# Substitutions in a minibinder against an OmpA-like domain

## The starting design

The starting design is a helical minibinder of 63 residues, modelled against an OmpA-like domain-containing protein from Betaproteobacteria. All structures and outcomes here come from computation, and none is measured.

Target sequence: MDAPSTKETDSADLEEANSIYFAKGATRIDTAGQDKLRHHAVRLKANPAQVVTLAGYTDDLGSASYNLAIAERRIEAVAKLLRTYGVPKNQIHPLRRYSAGRGEAMPACRTTECRQIMRRVEVIYGIR

Starting binder: NLSIKERKKAFLRMSKFERLIYYAFVRKQRKKGIKIPKNFDMSNKQYKKIMKEFKKYKKKFLA

The predicted pose of the binder on its target:
Amino acid sequence: MDAPSTKETDSADLEEANSIYFAKGATRIDTAGQDKLRHHAVRLKANPAQVVTLAGYTDDLGSASYNLAIAERRIEAVAKLLRTYGVPKNQIHPLRRYSAGRGEAMPACRTTECRQIMRRVEVIYGIR
Amino acid sequence: NLSIKERKKAFLRMSKFERLIYYAFVRKQRKKGIKIPKNFDMSNKQYKKIMKEFKKYKKKFLA
């Protein structure tokens, strides 16, 4: 009989944990993001066959080149923190650390709160 | 009236971005002191009320 305490959490909880949000123009990971990444690091260290691809997003403000640079720095900040928490580099997929940049998933964001959700890094699990 | 399992299925049929809006909605309700049970584990009356409020929130969120 499997122990209930080792049960994966509800998929909704896991999905929310996969999004690391950033303030406008920020590349620093706040306390909430740090807590999420600590849990990801525990999972990755326990499961050496798992890898993560990091996809960075910006809101729709700013130039394309500025947004690309911010997205890349956000990806690097997340990758660096995972490595600081002990995740081996080979579990952080290097071919997917850069992203397409702004707003690909959200076509029409007109409110400050909506833009807050756009500014994020998504942690995408896969198997090597 | 939907079972808890059916509520979860309906939620997963939403787009990922709509689900992210729901999580933002839940955080806002909790800051007001309103408890929203995890996994839609609530009465049919609660579920209908929460989904109605979520629909209003989503409409303003995307405006």
């Amino acid at each position: 009989m499997d122990a209930p305490s080792t049960k994966e959490t509800d998929s909704a909880d896991l999905e929310e944990a996969n999004s690391i949000y950033f303030a406008k123009g920020a590349t620093r990971i706040d306390t909430a993001g740090q807590d999420k990444l600590r849990h990801h690091a525990v999972r990755l260290k326990a499961n050496p066959a798992q890898v993560v691809t990091l996809a960075g997003y910006t809101d729709d403000l700013g130039s394309a080149s500025y947004n690309l640079a911010i997205a890349e720095r956000r990806i690097e900040a997340v990758a660096k923190l995972l490595r600081t928490y002990g995740v081996p580099k080979n579990q952080i997929h290097p071919l997917r650390r850069y992203s397409a940049g702004r707003g690909e998933a959200m076509p029409a964001c007109r409110t400050t709160e909506c833009r807050q959700i756009m500014r994020r890094v998504e942690v995408i699990y896969g198997i090597r | 009236n939907l079972s808890i399992k059916e509520r979860k299925k309906a939620f997963l049929r939403m787009s990922k971005f709509e689900r992210l809006i729901y999580y933002a909605f839940v955080r806002k309700q909790r800051k007001k002191g309103i408890k929203i049970p995890k996994n839609f584990d609530m009465s049919n009356k609660q579920y209908k009320k929460i989904m109605k409020e979520f629909k209003k929130y989503k409409k303003k969120f995307l405006a």

The binder rests mainly on its second helix. Its F17 and L20 cover a largely hydrophobic patch formed by target M106, C114, I117 and R120, and F61 joins them from the third helix. Around this patch, binder K16, R19, R27, K28 and K38 form salt bridges with target E122, E15, E16, E113 and D13, respectively. Binder Y23 lies along the target helix carrying A12, E15 and E16.

## F11N

The first mutant replaces binder F11, a first-helix residue with no stable target contact, with asparagine. Predicted binding is improved, and this mutant becomes the running best.

N11 also stays off the target. Elsewhere, binder K16, K38 and N39 gain contacts with target E122, D10 and T9, while binder Y23 and F61 lose hydrogen bonds to target A12 and T111. The benefit appears to be indirect.

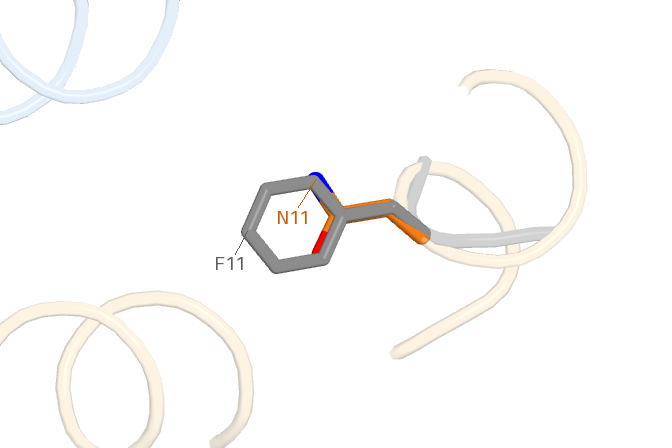
F11N, with the old binder laid onto the new pose, the old side chain gray and the new one orange; target residues, blue in close-ups, are too distant to appear. Dashes in these pictures mark polar contacts in a single prediction; the text follows the consensus of the predictions, so the two can differ.

## I4K

Binder I4, also in the first helix and without a lasting target contact, becomes lysine. Predicted binding is greatly reduced relative to the running best.

The mutant cannot be placed reliably on the target. Interface contacts do not explain this, though the isoleucine may support the binder's own fold.

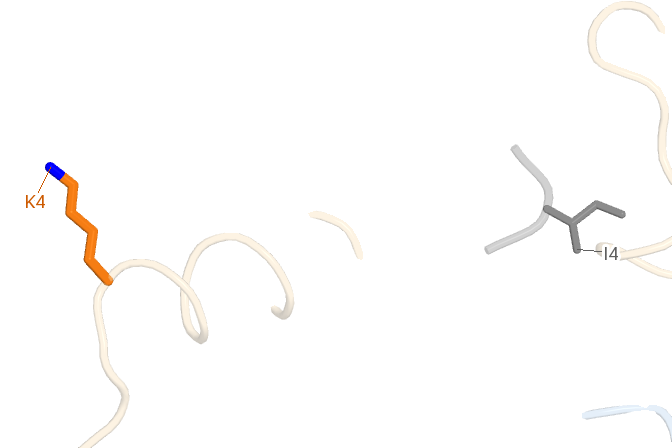
I4K laid onto the earlier design's pose, with no target residue near enough to draw.

## Y23W/K28Q/R30H/L62K

In the running best, binder Y23 lies against target A12 and E15 and hydrogen-bonds to the latter. Binder K28 and R30 pair with target E113 and D10, while L62 touches target P107 and bonds through its backbone to R110. Together, the four substitutions reduce predicted binding.

The binder shifts: W23 meets target E16, Q28 and H30 hold no steady contact, and K62 only grazes target A108. Binder L20 also leaves target I117. Removing positive charges opposite acidic residues is a plausible cost, but no single substitution can be blamed.

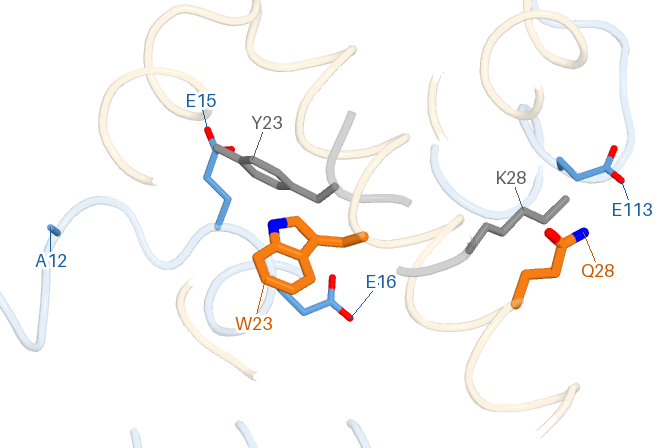
Y23W and K28Q with target A12, E15, E16 and E113.

## K16L/F17Y/L20V/L62Q

Binder K16 touches target E15 and forms a salt bridge with E122. Binder F17 and L20 cover target M106, C114, I117, M118 and R120 between them, and L62 meets target P107 and R110. Substituting all four brings a large reduction in predicted binding.

No dependable pose emerges. A lost charge, a hydroxyl added at the hydrophobic patch and a shorter side chain at position 20 could each contribute, as could the more polar position 62.

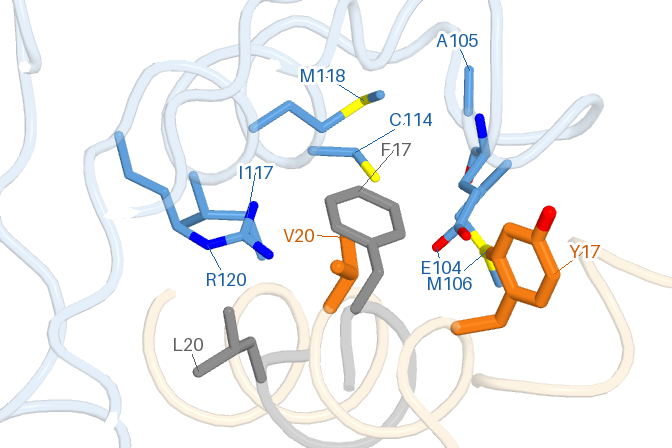
L20V and F17Y with target E104, A105, M106, C114, I117, M118 and R120.

## A63T

The binder's terminal A63 rests against target A108, and their backbones share a hydrogen bond. With threonine in its place, predicted binding is reduced.

The mutant's position on the target is uncertain. A larger, β-branched side chain may fit poorly where the two backbones approach so closely.

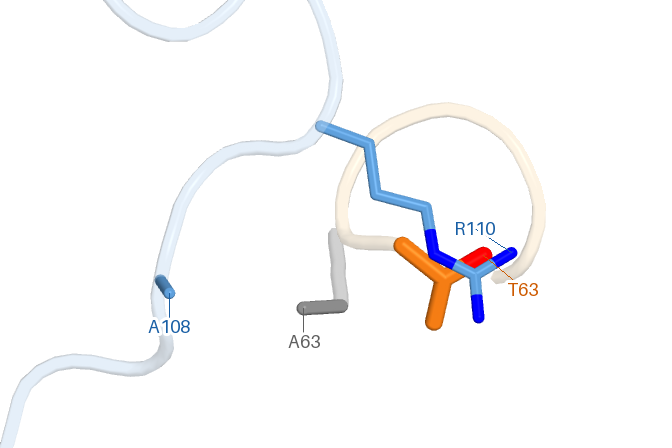
A63T laid onto the earlier design's pose, with target A108 and R110.

## R19Q

R19, in the binder's second helix, lies against target E15 and forms a salt bridge with it. Substituting glutamine sharply reduces predicted binding.

The model finds no convincing arrangement for the complex. Glutamine can donate hydrogen bonds but carries no charge, so this design plausibly depends on a positive residue beside the acidic target helix.

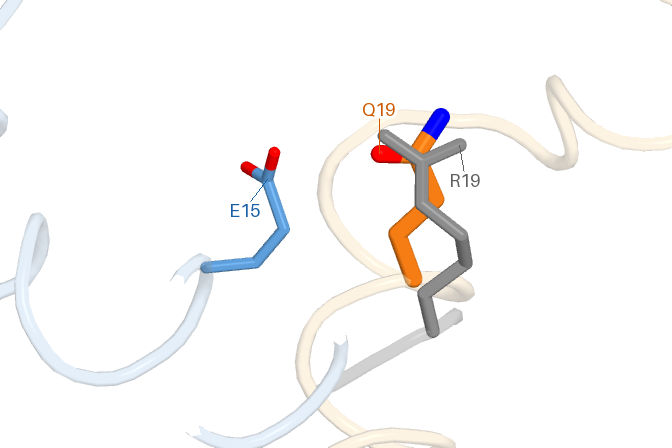
R19Q with target E15.

## F61Q

Binder F61 sits against target E113, C114 and I117, with its backbone hydrogen-bonded to that of R110. Glutamine here greatly improves predicted binding, and F11N/F61Q becomes the running best.

Q61 keeps the backbone bond, rests against target T111 and C114, and adds hydrogen bonds to T111 and the backbone of C114. This edge of the hydrophobic patch offers polar partners that an amide can satisfy and a phenyl ring cannot, which likely accounts for the gain.

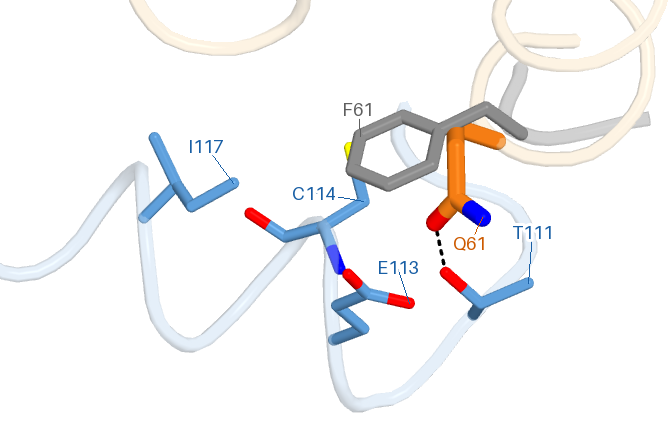
F61Q with target T111, E113, C114 and I117.

## K16N/F17M/L20W/K35D

Before these substitutions, binder K16 contacts target E15 and E122, F17 covers target M106, C109, C114, I117 and M118, and L20 touches target E15, I117 and R120. Binder K35, in a loop, has no regular partner. Predicted binding is improved, and all four substitutions join the running best.

W20 spreads across target Y57, M118, R120 and E122 and hydrogen-bonds to E122. M17 lies on target M106, P107 and M118, N16 just brushes target Y57, and D35 remains free. Binder K8, I21 and Y23 gain contacts with target E8, I117 and S11, respectively, although Y23 leaves target E16. Binder R19 loses its salt bridge to target E15, so that pairing seems dispensable in this setting. The broad indole contact is an attractive explanation, but this mutant does not isolate it.

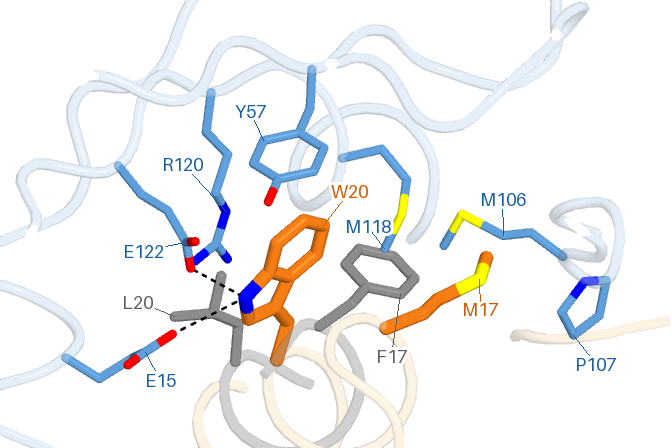
L20W and F17M with target E15, Y57, M106, P107, M118, R120 and E122.

## I21L

Binder I21, which now leans on target I117, is exchanged for its isomer leucine. Predicted binding is essentially unchanged, and the running best keeps isoleucine.

L21 makes only marginal contact with target I117, and binder M17 loses target P107. Neither contact appears decisive.

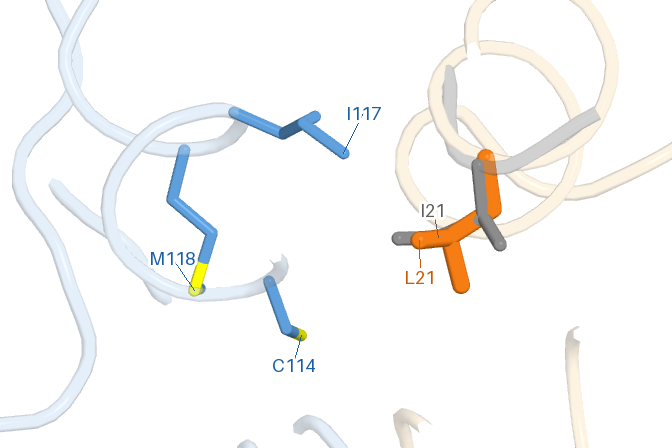
I21L with target C114, I117 and M118.

## K5E

This substitution reverses the charge of binder K5, a first-helix residue with no consistent target contact. It leaves predicted binding about the same and is not carried forward.

E5 is likewise unengaged, which probably explains the tolerance. A hydrogen bond between binder Q61 and target E113 disappears without evident cost.

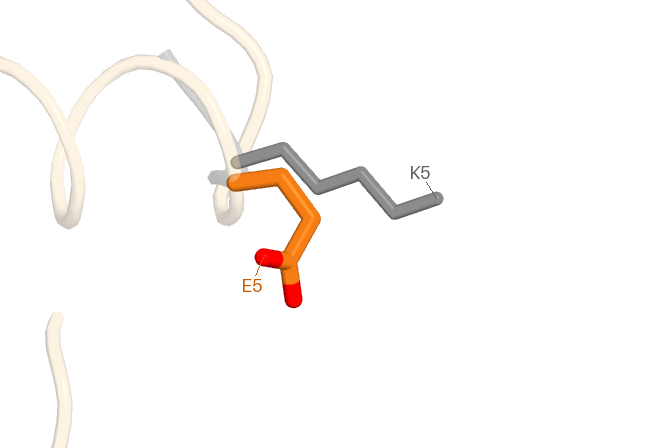
K5E, with no target residue close enough to show.

## N16Q

Binder N16, which scarcely reaches target Y57, is lengthened to glutamine. There is no appreciable change in predicted binding, so N16 stays.

Q16 rests against target Y57 and hydrogen-bonds to both it and E122. These bonds may do little more than replace those the same groups would make with water.

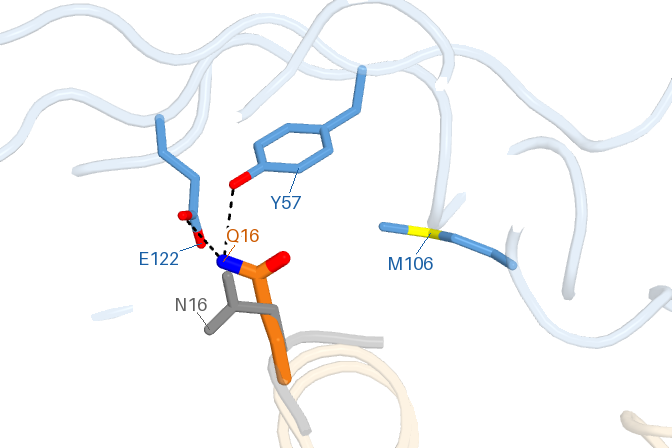
N16Q with target Y57, M106 and E122.

## I4K in the current background

Binder I4 still makes no stable target contact, and lysine is now tested there in the present running best. Predicted binding is reduced.

K4 does not engage the target, and the backbone of binder N39 loses its hydrogen bond to target D10. A penalty in two backgrounds suggests that the isoleucine has a structural role within the binder.

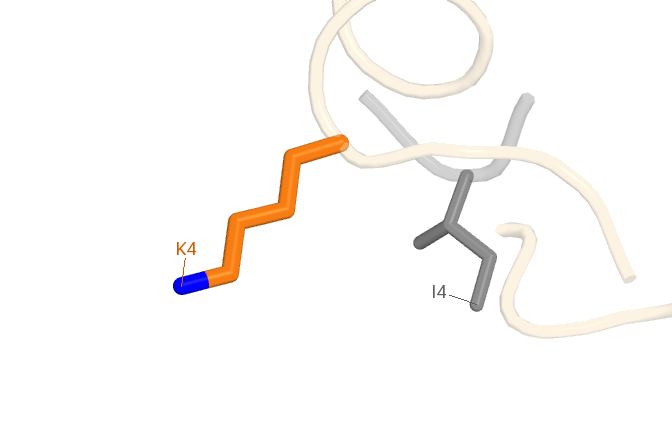
I4K, with no target residue within drawing distance.

## N39M

In a binder loop, N39 lies against target D10 and forms hydrogen bonds along target T9, D10 and S11, several involving backbone atoms. Changing it to methionine reduces predicted binding.

M39 has no persistent target contact, and binder K38 replaces K8 as the partner of target E8. Methionine lacks the amide that probably fastens this loop to the polar target segment.

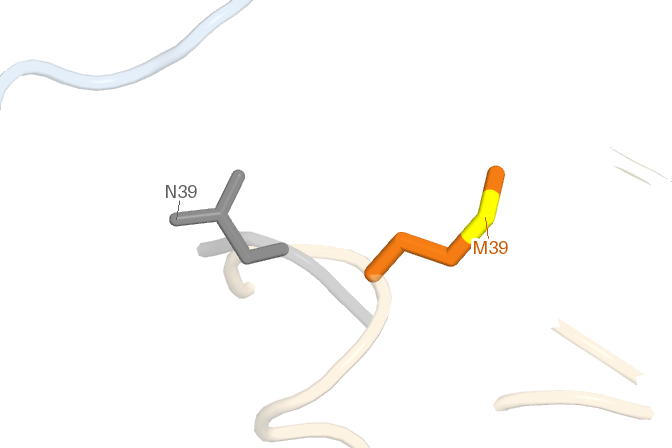
N39M, with the old binder laid onto the new pose and no target residue near enough to draw.

## K59R

K59, in the binder's third helix, makes only glancing contact with target R110. With arginine, predicted binding is effectively unchanged, and the running best retains lysine.

R59 skims the same target residue, as might be expected when one long, positive side chain replaces another.

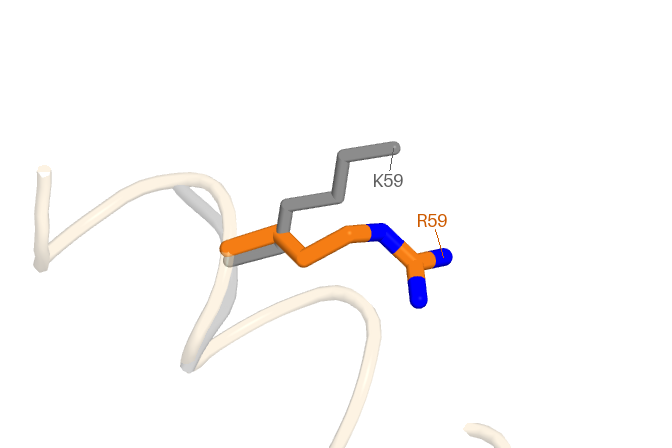
K59R, with no target residue close enough to appear.

## W20I

Binder W20 spans target Y57, M118, R120 and E122 and donates a hydrogen bond to E122. Predicted binding is reduced when isoleucine takes its place.

I20 touches target Y57, I117, M118 and R120 but loses E122. Binder K8, A24 and N39 also lose interactions with target E8, I117 and D10. This single substitution supports a contribution from tryptophan itself, probably through its large surface and its ring NH.

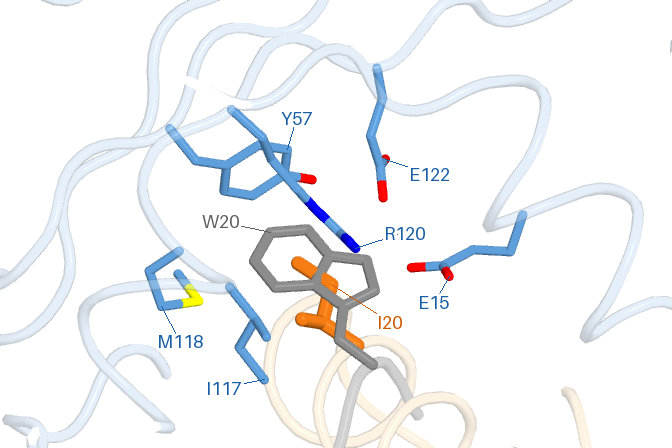
W20I with target E15, Y57, I117, M118, R120 and E122.

## K59L

Binder K59, at the fringe of target R110, now becomes leucine. The result is a large reduction in predicted binding.

The backbone of L59 hydrogen-bonds to target R110, but the binder moves. Its L12 and M14 meet target E8 and P4, while W20 leaves target Y57 and M118, and K8 loses its salt bridge. Since arginine is tolerated, a charged or polar side chain here may help maintain the pose, though the slight direct contact does not reveal how.

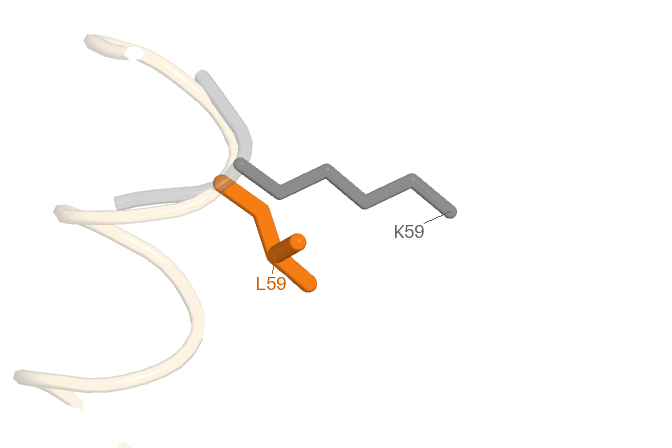
K59L, with no target residue sufficiently close to be shown.

## Q61F

Binder Q61 hydrogen-bonds to target T111 and E113 and to the backbones of R110 and C114. Restoring the original phenylalanine greatly reduces predicted binding.

The mutant has no well-defined placement on the target. This agrees with the forward substitution and suggests that the amide's hydrogen bonds remain important after the second helix has changed.

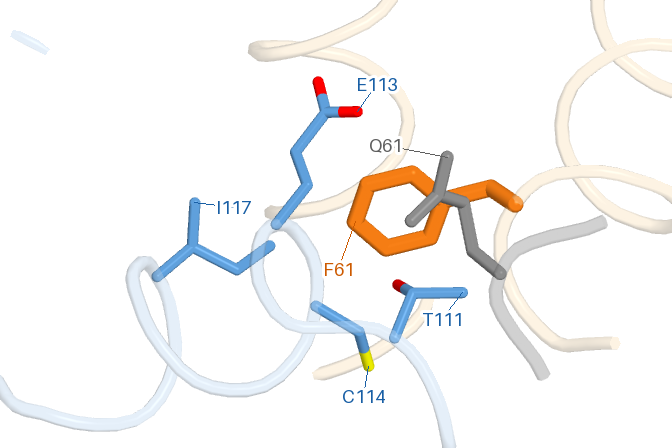
Q61F with target T111, E113, C114 and I117.

## The final design

The best design overall is F11N/K16N/F17M/L20W/K35D/F61Q. Its predicted binding is greatly improved over the start, and its interface is modelled with confidence.

Final binder: NLSIKERKKANLRMSNMERWIYYAFVRKQRKKGIDIPKNFDMSNKQYKKIMKEFKKYKKKQLA

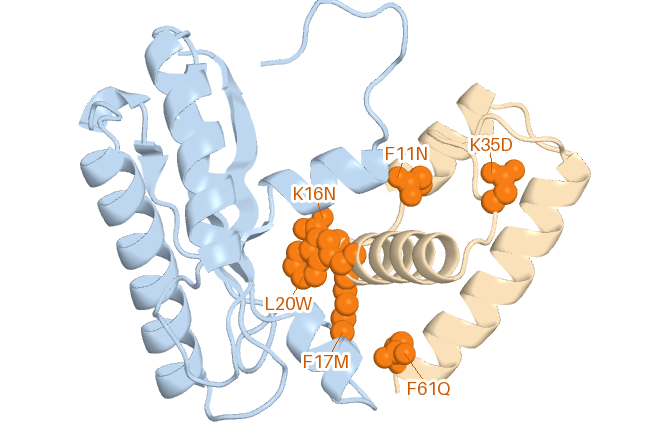
The whole final complex, with the target pale blue, the binder pale orange and the side chains that differ from the start as orange spheres.

## What this target wants from a binder

The predictions favor a hydrophobic center with hydrogen-bonding groups at its edges. Binder M17, I21 and A24 cover target M106, P107, I117 and M118, and leucine serves about equally well at position 21. At binder position 20, tryptophan is preferred to isoleucine, probably because it both covers the surface and bonds to target E122. The clearest preference is for glutamine over phenylalanine at binder position 61, facing target T111, E113 and C114. Next to it, binder L62 and A63 follow the target's P107–R110 loop through backbone hydrogen bonds, with alanine favored over threonine at the terminus.

Around this center, the modelled interface pairs the target's acidic residues with basic and polar side chains. Binder K8, R27, K28 and R30 meet target E8, E16, E113 and D10, respectively. Binder Y23 lies on the target's S11–E15 stretch, binder Y57 bonds to target E113, and N39 supplies an amide for target T9–S11.

The predictions argue against replacing the amides at binder positions 39 and 61 with hydrophobic groups, and for caution in removing positive charge from positions 19, 28 and 30, although the last two are tested only in combination. Positions with little or no target contact also need care: asparagine is favored over phenylalanine at binder position 11, while lysine at position 4 and leucine at position 59 are best avoided.